Client: The target is a Restriction alleviation protein of the Lar family, possibly one domain of it, and the binder is an antibody Fv.
Target sequence: MKLPVCPDCGLPPEFHWKNYTFGSCSGSLKCPNEHYRVQHSYWAGGKNKARHALEQKWAEAVNKIEVKNG
Starting heavy and light chains: VH: EVQLQQSGAELVKPGASVKLSCTSSGFTIDDPLIQWVKQRPEEGLEWIGRIFTESRSTKYDPKFQGKATITVDTSSNTAYLQLNSLTSEDTALYYCTRLDLIDGIIFNYWGQGTLVTVSA VL: DIQMTQSPASLSASVGETVTITCRASGNIGTDLSWFQQKQGKSPQLLVYSASTLADGVPSRFSGSGSGTQYSLKINSLQPEDFGTYYCQHNKNVPYTFGGGTKLEIK

Modelled complex:
């Protein structure tokens, strides 16, 4: 699924991943200029599901912004 | 309110196996981390192992490899600890504990413990 | 495997005092350290995770600190309900080993 670009700068969002305690992890999806950001927490080994959740959150966030601005 | 209800006390003979259960009720999440902890009488806590519920990924302390097996049944919100080839060293209170990960925040719950007594 | 050395093994203190319990890890665990409280006859309860993050519902008189290999749990203004046994546990990588415990007695 092709992700919508940042409504402010037109750039595609980028994934960032970080590991925490007990094998917990965080992913985020944000534009390079950090106008908008979504995040999702998951347990180690769940990265593929987290990626799909972030893509969905990003698309929903962009849609909400475009509806508000429309 | 989350509660972990563990199965009742066990009195077993050396060499036998036992399967303990831990059932979650209350607030439900789809991917809790379940851990099992051993506590011998008047002694400290000893980590046995953990299971990530969605992936079924298990890890154990080497001391319990072959001794302990952790499984889950997500349809009944129940985790299990099976202990094999029981000896007197296995006489202990066994806790299940659950970690929920919600927006980067960890919430922790413990069962009441199940006493296993291994007696000749 | 990383071993946790907890001290002191026991401690007596009066209501209103400030106490500090320490743990040392045999290898670098960063901030992947938790503290638990176990009152007599009860299940353990999480107090602190990630070295310094208070768990939900834990009174602010509890605080955790440290990184690397040295960690402390501080209890300010000790209350009667604080007596029990305290355990540290590292959560860096499996096995998630516990310290030997510190029994806190109120006098």
């Amino acid at each position: 699924m092709k992700l919508p670009v940042c409504p402010d700068c037109g750039l595609p969002p980028e994934f960032h991943w970080k590991n925490y305690t007990f094998g917990s992890c965080s992913g985020s999806l944000k534009c390079p200029n950090e106008h908008y950001r979504v995040q999702h927490s998951y347990w180690a080994g769940g990265k593929n599901k987290a990626r799909h959740a972030l893509e969905q959150k990003w698309a929903e966030a962009v849609n909400k912004i475009e509806v508000k601005n429309g | 309110e989350v509660q972990l209800q563990q199965s009742g006390a066990e009195l077993v003979k050396p060499g036998a196996s036992v399967k303990l259960s831990c059932t979650s009720s209350g607030f439900t999440i789809d991917d809790p981390l379940i851990q099992w902890v051993k506590q011998r009488p008047e002694e400290g806590l000893e980590w046995i192992g953990r299971i990530f519920t969605e992936s079924r990924s298990t890890k154990y302390d080497p001391k319990f490899q072959g001794k302990a097996t952790i499984t889950v049944d997500t349809s009944s919100n129940t985790a299990y600890l099976q202990l094999n080839s029981l000896t007197s060293e296995d006489t202990a209170l066994y806790y299940c504990t659950r970690l929920d990960l919600i927006d980067g925040i960890i919430f922790n719950y413990w069962g009441q413990g199940t006493l296993v007594t291994v007696s000749a | 495997d990383i071993q946790m050395t907890q001290s002191p093994a026991s401690l007596s203190a009066s209501v209103g005092e400030t106490v500090t319990i320490t743990c040392r890890a045999s290898g670098n665990i960063g901030t992947d350290l938790s503290w638990f409280q176990q009152k007599q006859g009860k299940s353990p309860q999480l107090l602190v995770y990630s070295a310094s993050t208070l768990a939900d519902g834990v009174p602010s008189r509890f605080s955790g600190s440290g990184s690397g290999t040295q960690y402390s749990l501080k209890i300010n203004s000790l209350q009667p309900e604080d007596f029990g046994t305290y355990y540290c546990q590292h959560n860096k990588n499996v096995p998630y080993t516990f310290g030997g415990g510190t029994k806190l007695e109120i006098k």

Consultant: Structures and outcomes alike are computed here; none has been measured in an experiment. Residues are numbered sequentially along each chain, and the starting design is the first reference.

Client: I need a binder at least as good as the reference. Light D32 hydrogen-bonds to and packs against target T21, light S50 grazes T21, and light Y96 packs on target F22 and hydrogen-bonds to its backbone. Does the light D32I, S50W, Y96G candidate clear that bar?

Consultant: No, it is predicted to fall far short, so the reference stands. The model finds no reliable placement, so new contacts can't be read. Probably I32 cannot replace the polar link to T21, and G96 has no side chain to cover F22.

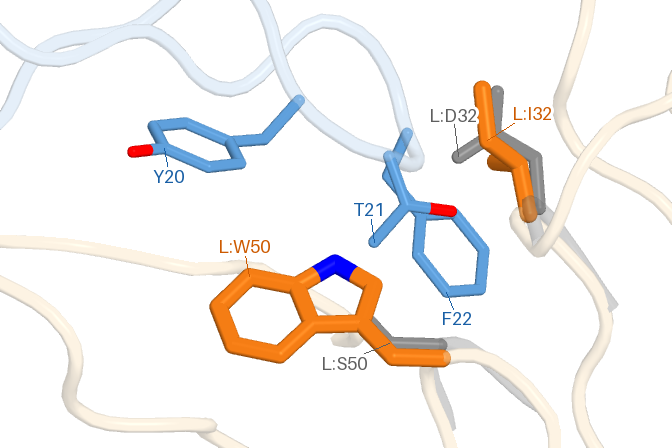
Light D32I and S50W near target Y20, T21 and F22; old side chains gray, new ones orange, target residues blue. Dashes in these pictures mark polar contacts in a single prediction; the text follows the consensus of the predictions, so the two can differ.

Client: Does combining heavy L101N and D103P compromise recognition of the target? L101 lies against target S24, S41, Y42 and W43, while D103 just reaches S41.

Consultant: Yes, recognition is predicted to be compromised, plainly, and the reference is unchanged. The predicted pose is too uncertain to show what N101 or P103 touches. Rigid, uncharged P103 may disturb the loop, but the pair can't be separated.

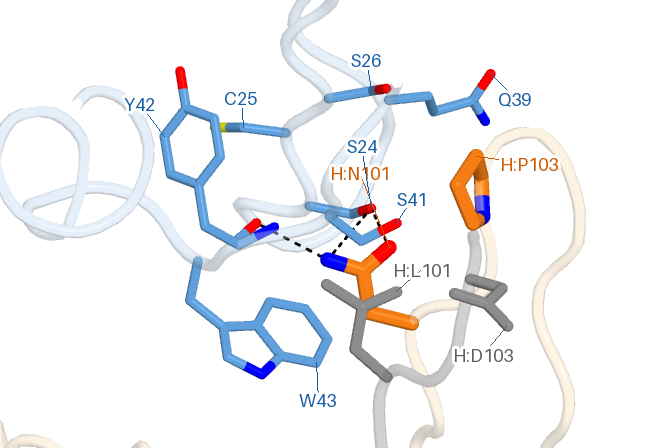
Heavy L101N and D103P near target S24, C25, S26, Q39, S41, Y42 and W43.

Client: Please let me know whether heavy L33P and L101N with light N93E tend to improve or spoil binding. Heavy L33 packs on target W43, L101 covers S24, S41, Y42 and W43, and light N93 has no lasting contact.

Consultant: They are predicted to spoil it, by a wide margin, so we keep the reference. Again no trustworthy pose emerges. P33 is rigid and offers less side chain than leucine to W43, a plausible weakness, though the three mutations came together.

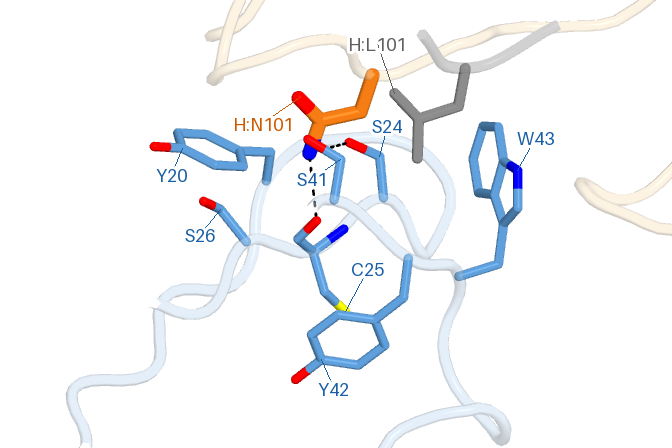
Heavy L101N near target Y20, S24, C25, S26, S41, Y42 and W43.

Client: Next is heavy F52W with light S50E and Y96F. Heavy F52 packs on target W43 and A44, light S50 skims T21, and light Y96 packs on F22 and hydrogen-bonds to its backbone. Does this candidate at least match the reference?

Consultant: No, the prediction puts it plainly below, and the reference holds. Its placement is unresolved, so the contacts cannot explain the loss. W52 may be too bulky beside W43 and A44, but that is only a guess.

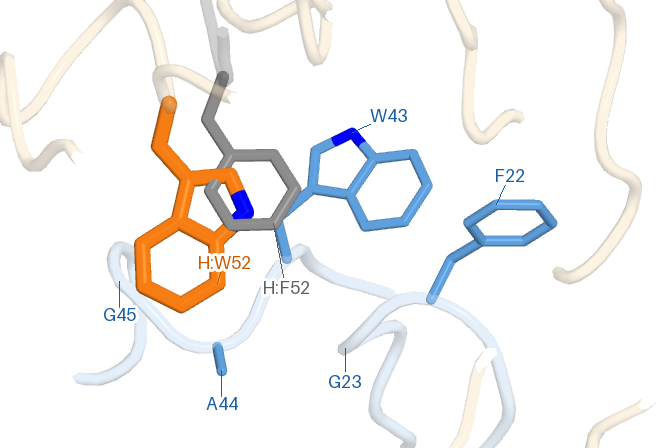
Heavy F52W near target F22, G23, W43, A44 and G45.

Client: Do heavy F52I and L99D compromise recognition? F52 packs on target W43 and A44, and L99 on F22 and W43.

Consultant: Yes, severely, according to the prediction. The reference remains. No dependable pose is available, but D99 would bring a negative charge to the greasy side chains of F22 and W43, a likely penalty. The share due to I52 is unknown.

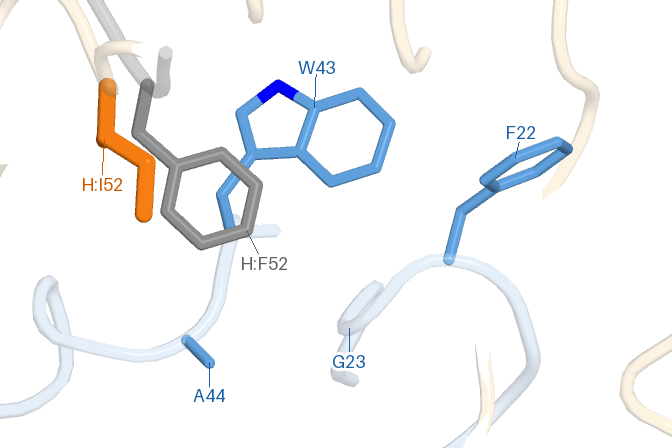
Heavy F52I near target F22, G23, W43 and A44.

Client: Would heavy P32A and I106L tend to improve or spoil binding? P32 grazes target W43, and I106 brushes T21 and F22.

Consultant: They are predicted to improve it, so this candidate becomes the reference and both mutations carry forward. A32 still only grazes W43, while L106 now packs on F22. Heavy L33 and Q35 also gain packing there. Better greasy cover of F22 is the likely reason, though the pair was not tested apart.

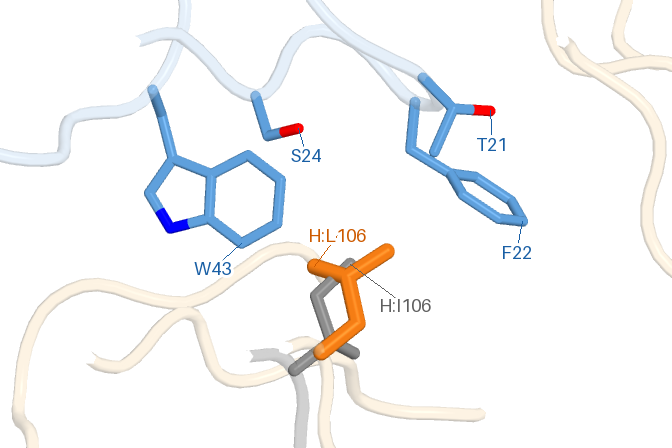
Heavy I106L near target T21, F22, S24 and W43.

Client: I need to at least equal this new reference. Heavy L99 packs on target F22 and W43, heavy D103 skims S41, and light D32 now packs on T21 without a hydrogen bond. Do heavy L99M and D103E with light D32E clear the bar?

Consultant: No, they are predicted to land far below it, and the reference stays. M99 keeps both contacts, E103 grazes Q39 and S41, and light E32 gains a hydrogen bond to T21. However, heavy L106 loses its packing on F22 and light N91 its backbone-to-backbone hydrogen bond there. That weaker hold on F22 may outweigh the gain, but no single mutation can be blamed.

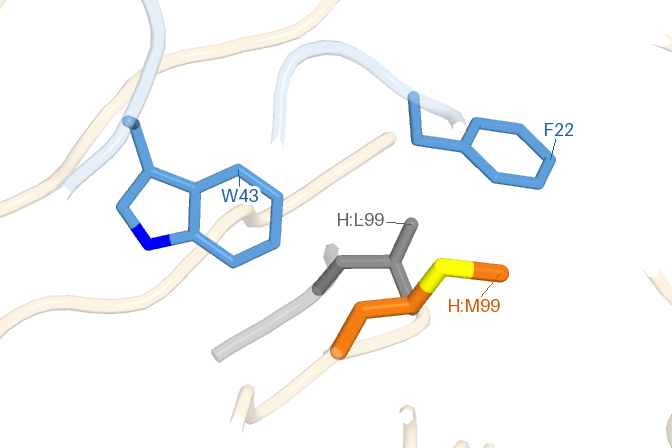
Heavy L99M near target F22 and W43.

Client: Does heavy D31S with light S50G and Y96R compromise recognition? Heavy D31 packs on target W43 and hydrogen-bonds to it through its backbone, light S50 grazes T21, and light Y96 packs on F22.

Consultant: Yes, by a large predicted margin; the reference is retained. S31 keeps the backbone bond but not the packing, G50 still grazes T21, and R96 has no steady contact. Replacing an aromatic ring with a charged, flexible chain probably suits F22 poorly.

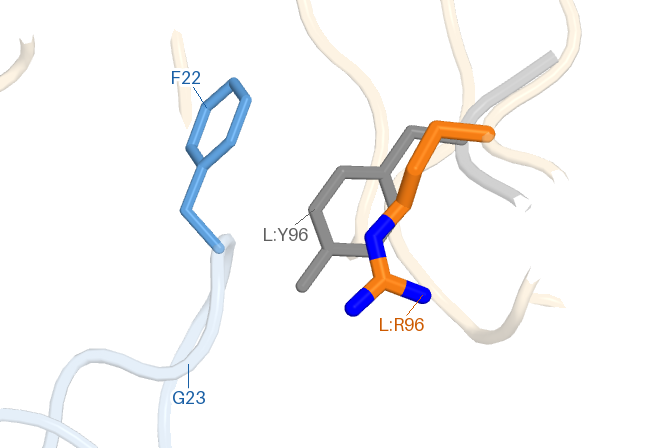
Light Y96R near target F22 and G23.

Client: What about heavy F52L, L99I and L106T: improve or spoil? F52 packs on target W43 and A44, L99 on F22 and W43, and L106 on F22.

Consultant: They are predicted to spoil binding badly, so nothing carries forward. L52 keeps only W43, I99 keeps only F22, and T106 packs on T21 instead of F22. Heavy D103 gains a hydrogen bond to S26, but heavy L33 loses F22. Reduced greasy cover is the likely common cause.

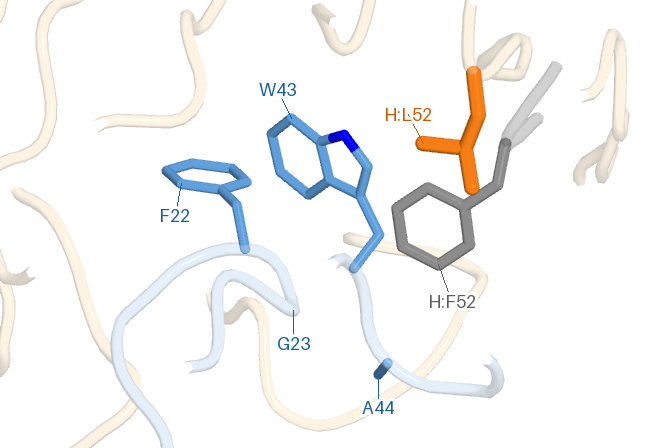
Heavy F52L near target F22, G23, W43 and A44.

Client: Can heavy D31N and L101I with light D32P match the reference? Heavy D31 packs on target W43 and bonds to it through its backbone, heavy L101 covers S24, S41, Y42 and W43, and light D32 packs on T21.

Consultant: No, the candidate is predicted to be far weaker, and the reference is kept. The binder sits differently: N31 hydrogen-bonds to R37 and Q39, I101 meets Y36 and R37, and light P32 packs on D8. The contacts show the move but not which mutation causes it.

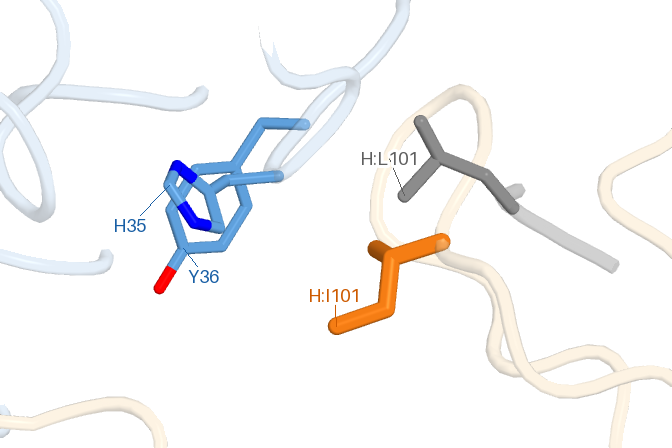
Heavy L101I near target H35 and Y36, with the old binder laid onto the new pose.

Client: Does heavy L99A with D100N compromise recognition? L99 packs on target F22 and W43, and D100 lightly touches W43.

Consultant: Yes, heavily, by the model's estimate. The reference does not change. No clear pose can be drawn, but A99 is probably too small to fill the space between F22 and W43. The effect of N100 is not isolated.

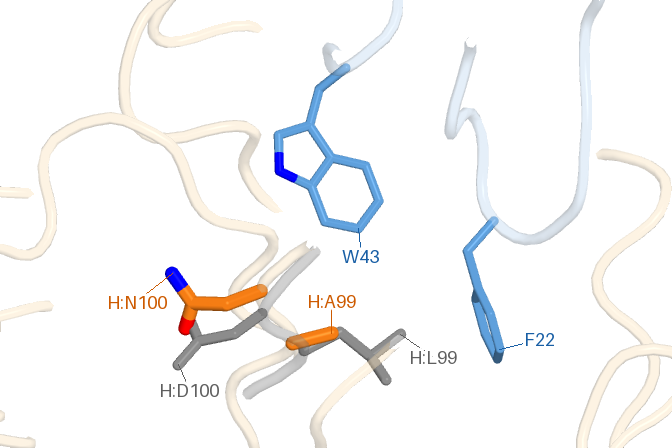
Heavy L99A and D100N near target F22 and W43.

Client: Do heavy L33V and L101Y with light Y96V tend to help or harm? Heavy L33 packs on target F22 and W43, heavy L101 on S24, S41, Y42 and W43, and light Y96 on F22.

Consultant: Harm, and a great deal of it, is predicted; the reference survives. The model gives no firm contacts. V33 and V96 are both smaller than what they replace, which may leave F22 less covered, but Y101 could also contribute.

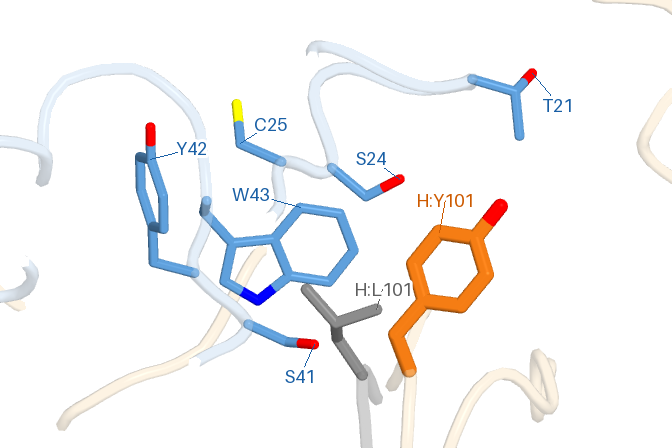
Heavy L101Y near target T21, S24, C25, S41, Y42 and W43, laid onto the earlier pose.

Client: Now heavy L33M and L101N with light K92R. The old heavy residues touch the same target residues as in the last question, and light K92 has no steady contact. Is this candidate at least as good as the reference?

Consultant: Yes, and it is predicted to surpass it, so all three mutations enter the new reference. M33 still packs on F22 and W43. N101 packs on S24 and W43, and its side chain hydrogen-bonds to the backbone of C25 and Y42. Heavy D103 gains a hydrogen bond to S26 and a salt bridge with R37, while heavy G104 loses its backbone bond to S41. Polar N101 probably suits the exposed backbone better than leucine. Its earlier failures came alongside a proline mutation.

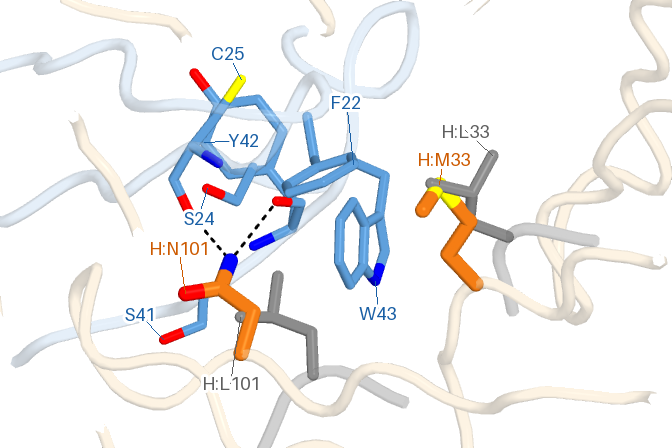
Heavy L101N and L33M near target F22, S24, C25, S41, Y42 and W43.

Client: Do heavy I102T and light Y49T and Y96F compromise recognition? Heavy I102 brushes target S41, light Y49 brushes T21, and light Y96 packs on F22.

Consultant: No, recognition is predicted to improve, and the reference now takes in all three. T102 still brushes S41, T49 touches nothing steadily, and F96 keeps its packing on F22. Light N91 regains its backbone-to-backbone bond with F22, and heavy L106 packs there again. F96 keeps the aromatic ring, so the lost hydroxyl seems dispensable, though the gain belongs to the set.

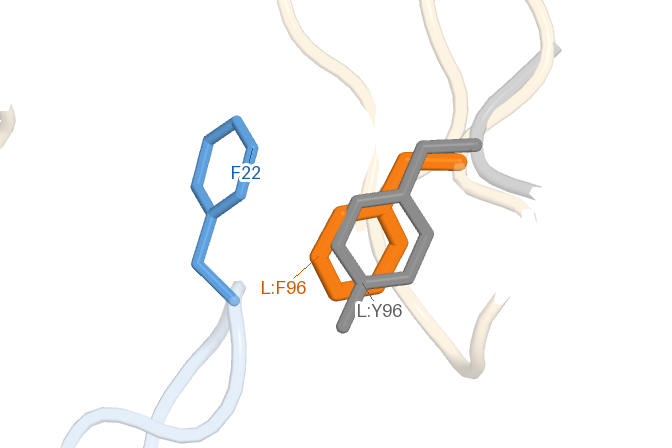
Light Y96F near target F22.

Client: Would heavy A32T and L106Y improve or spoil binding? A32 grazes target W43 and L106 packs on F22.

Consultant: The model expects them to spoil it severely, leaving the reference in place. It offers no convincing pose. Y106 is larger and more polar than leucine, so it may fit poorly against F22; T32 remains a possible contributor.

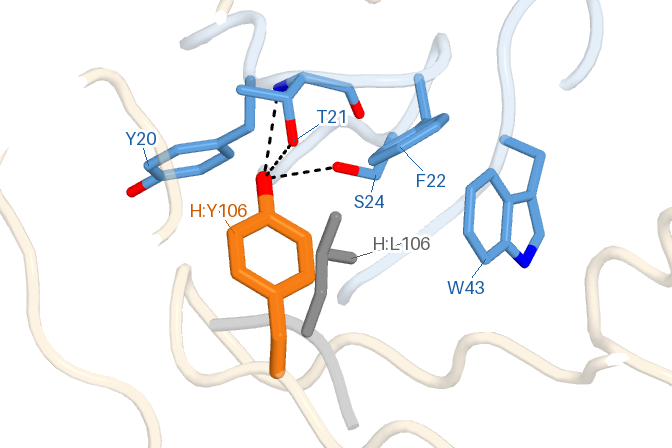
Heavy L106Y near target Y20, T21, F22, S24 and W43.

Client: Does heavy D103E with light D32Y and F96L reach the reference? Heavy D103 hydrogen-bonds to target S26, packs on Q39 and makes a backbone bond to S41. Light D32 hydrogen-bonds to and packs on T21, and light F96 packs on F22.

Consultant: No, it is predicted to fall a long way short, and the reference is kept. E103 forms a salt bridge with R37 but loses S26. Y32 packs on T21 without the hydrogen bond, and L96 still packs on F22. Light N91 trades its backbone pairing with F22 for side-chain hydrogen bonds. Losing the polar links to S26 and T21 may hurt, but so many contacts remain that the size of the drop is not fully explained.

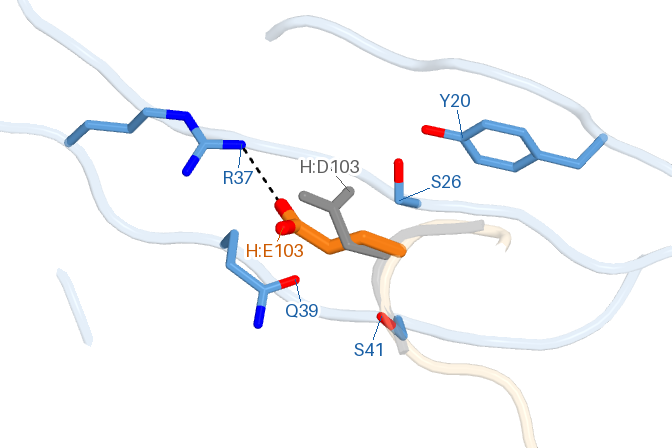
Heavy D103E near target Y20, S26, R37, Q39 and S41.

Client: Does heavy G104S with light S50N and N91L compromise recognition? Heavy G104 skims target Y20, light S50 skims T21, and light N91 packs on F22 and pairs with it backbone to backbone.

Consultant: Yes, very much so in the prediction, and the reference stays put. S104 gains a backbone bond to S41 and L91 still packs on F22, but the backbone pairing is gone and N50 touches nothing steadily. Heavy M33 and L99 also lose F22. The weaker hold on F22 is the likeliest reason, with no one mutation singled out.

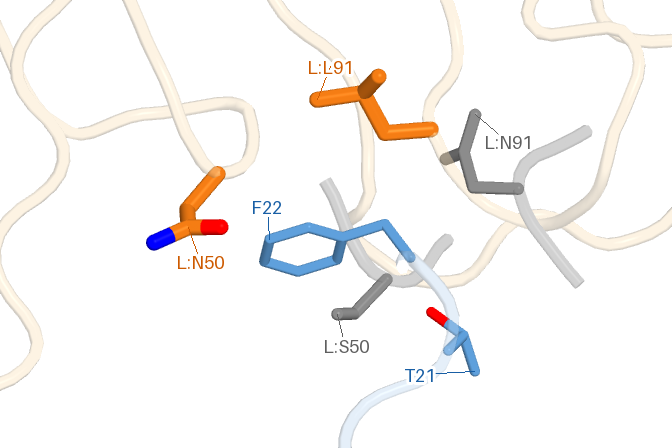
Light N91L and S50N near target T21 and F22.

Client: And heavy M33Y with light S34L and F96M: improve or spoil? Heavy M33 packs on target F22 and W43, light S34 grazes F22, and light F96 packs on F22.

Consultant: They are predicted to spoil binding by a large margin, so the reference is untouched. No usable pose results. Y33 is bulkier and more polar than methionine, and M96 lacks an aromatic ring; either may suit F22 less well.

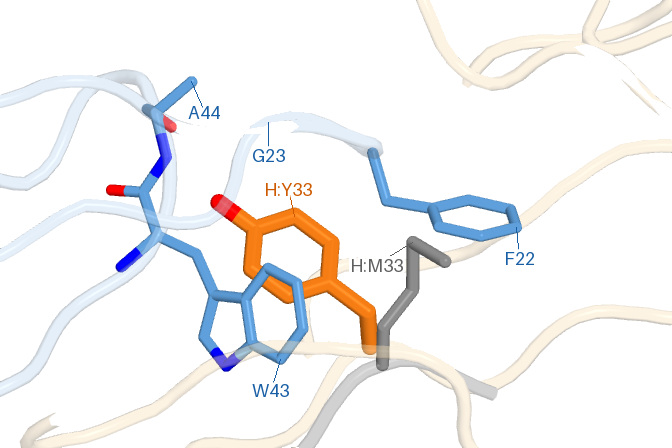
Heavy M33Y near target F22, G23, W43 and A44, laid onto the earlier pose.

Client: Which design is best overall, then, and what does this target want?

Consultant: The last reference is the overall best, predicted to be far better than the start. It carries heavy P32A, L33M, L101N, I102T and I106L, and light Y49T, K92R and Y96F.
Best design, heavy and light chains: VH: EVQLQQSGAELVKPGASVKLSCTSSGFTIDDAMIQWVKQRPEEGLEWIGRIFTESRSTKYDPKFQGKATITVDTSSNTAYLQLNSLTSEDTALYYCTRLDNTDGILFNYWGQGTLVTVSA VL: DIQMTQSPASLSASVGETVTITCRASGNIGTDLSWFQQKQGKSPQLLVTSASTLADGVPSRFSGSGSGTQYSLKINSLQPEDFGTYYCQHNRNVPFTFGGGTKLEIK

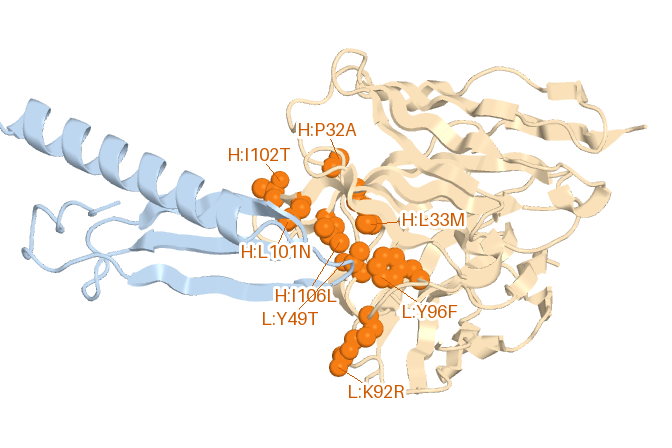
The whole complex, target pale blue and binder pale orange, with the side chains that differ from the start as orange spheres.

Client: What should I take into the next design?

Consultant: The predictions favor greasy cover over target F22 and W43. Heavy 33 does best as M, with P, V and Y all in losing sets. Heavy 52 is best left as F, and heavy 99 as L: every replacement tried lost, though always in company. Heavy 106 favors L over I, T or Y. Light 96 wants an aromatic ring, preferably F; G, R, V, L and M all appeared in losing sets.

Around that core, polar side chains should match polar partners. Heavy N101 reaches the backbone of C25 and Y42, and heavy D103 reaches S26. Light D32 serves T21; I, E, P and Y there all came with losses. Keep light N91, whose backbone pairs with F22, and heavy D31, beside W43. Heavy E54 forms a salt bridge with K49 and was never varied, so keeping it is sensible but untested.

Avoid charge against F22 and W43, side chains too small to cover them, and proline at heavy 33 or 103. Since mutations were always tried in groups, treat each of these as a lean, not a rule.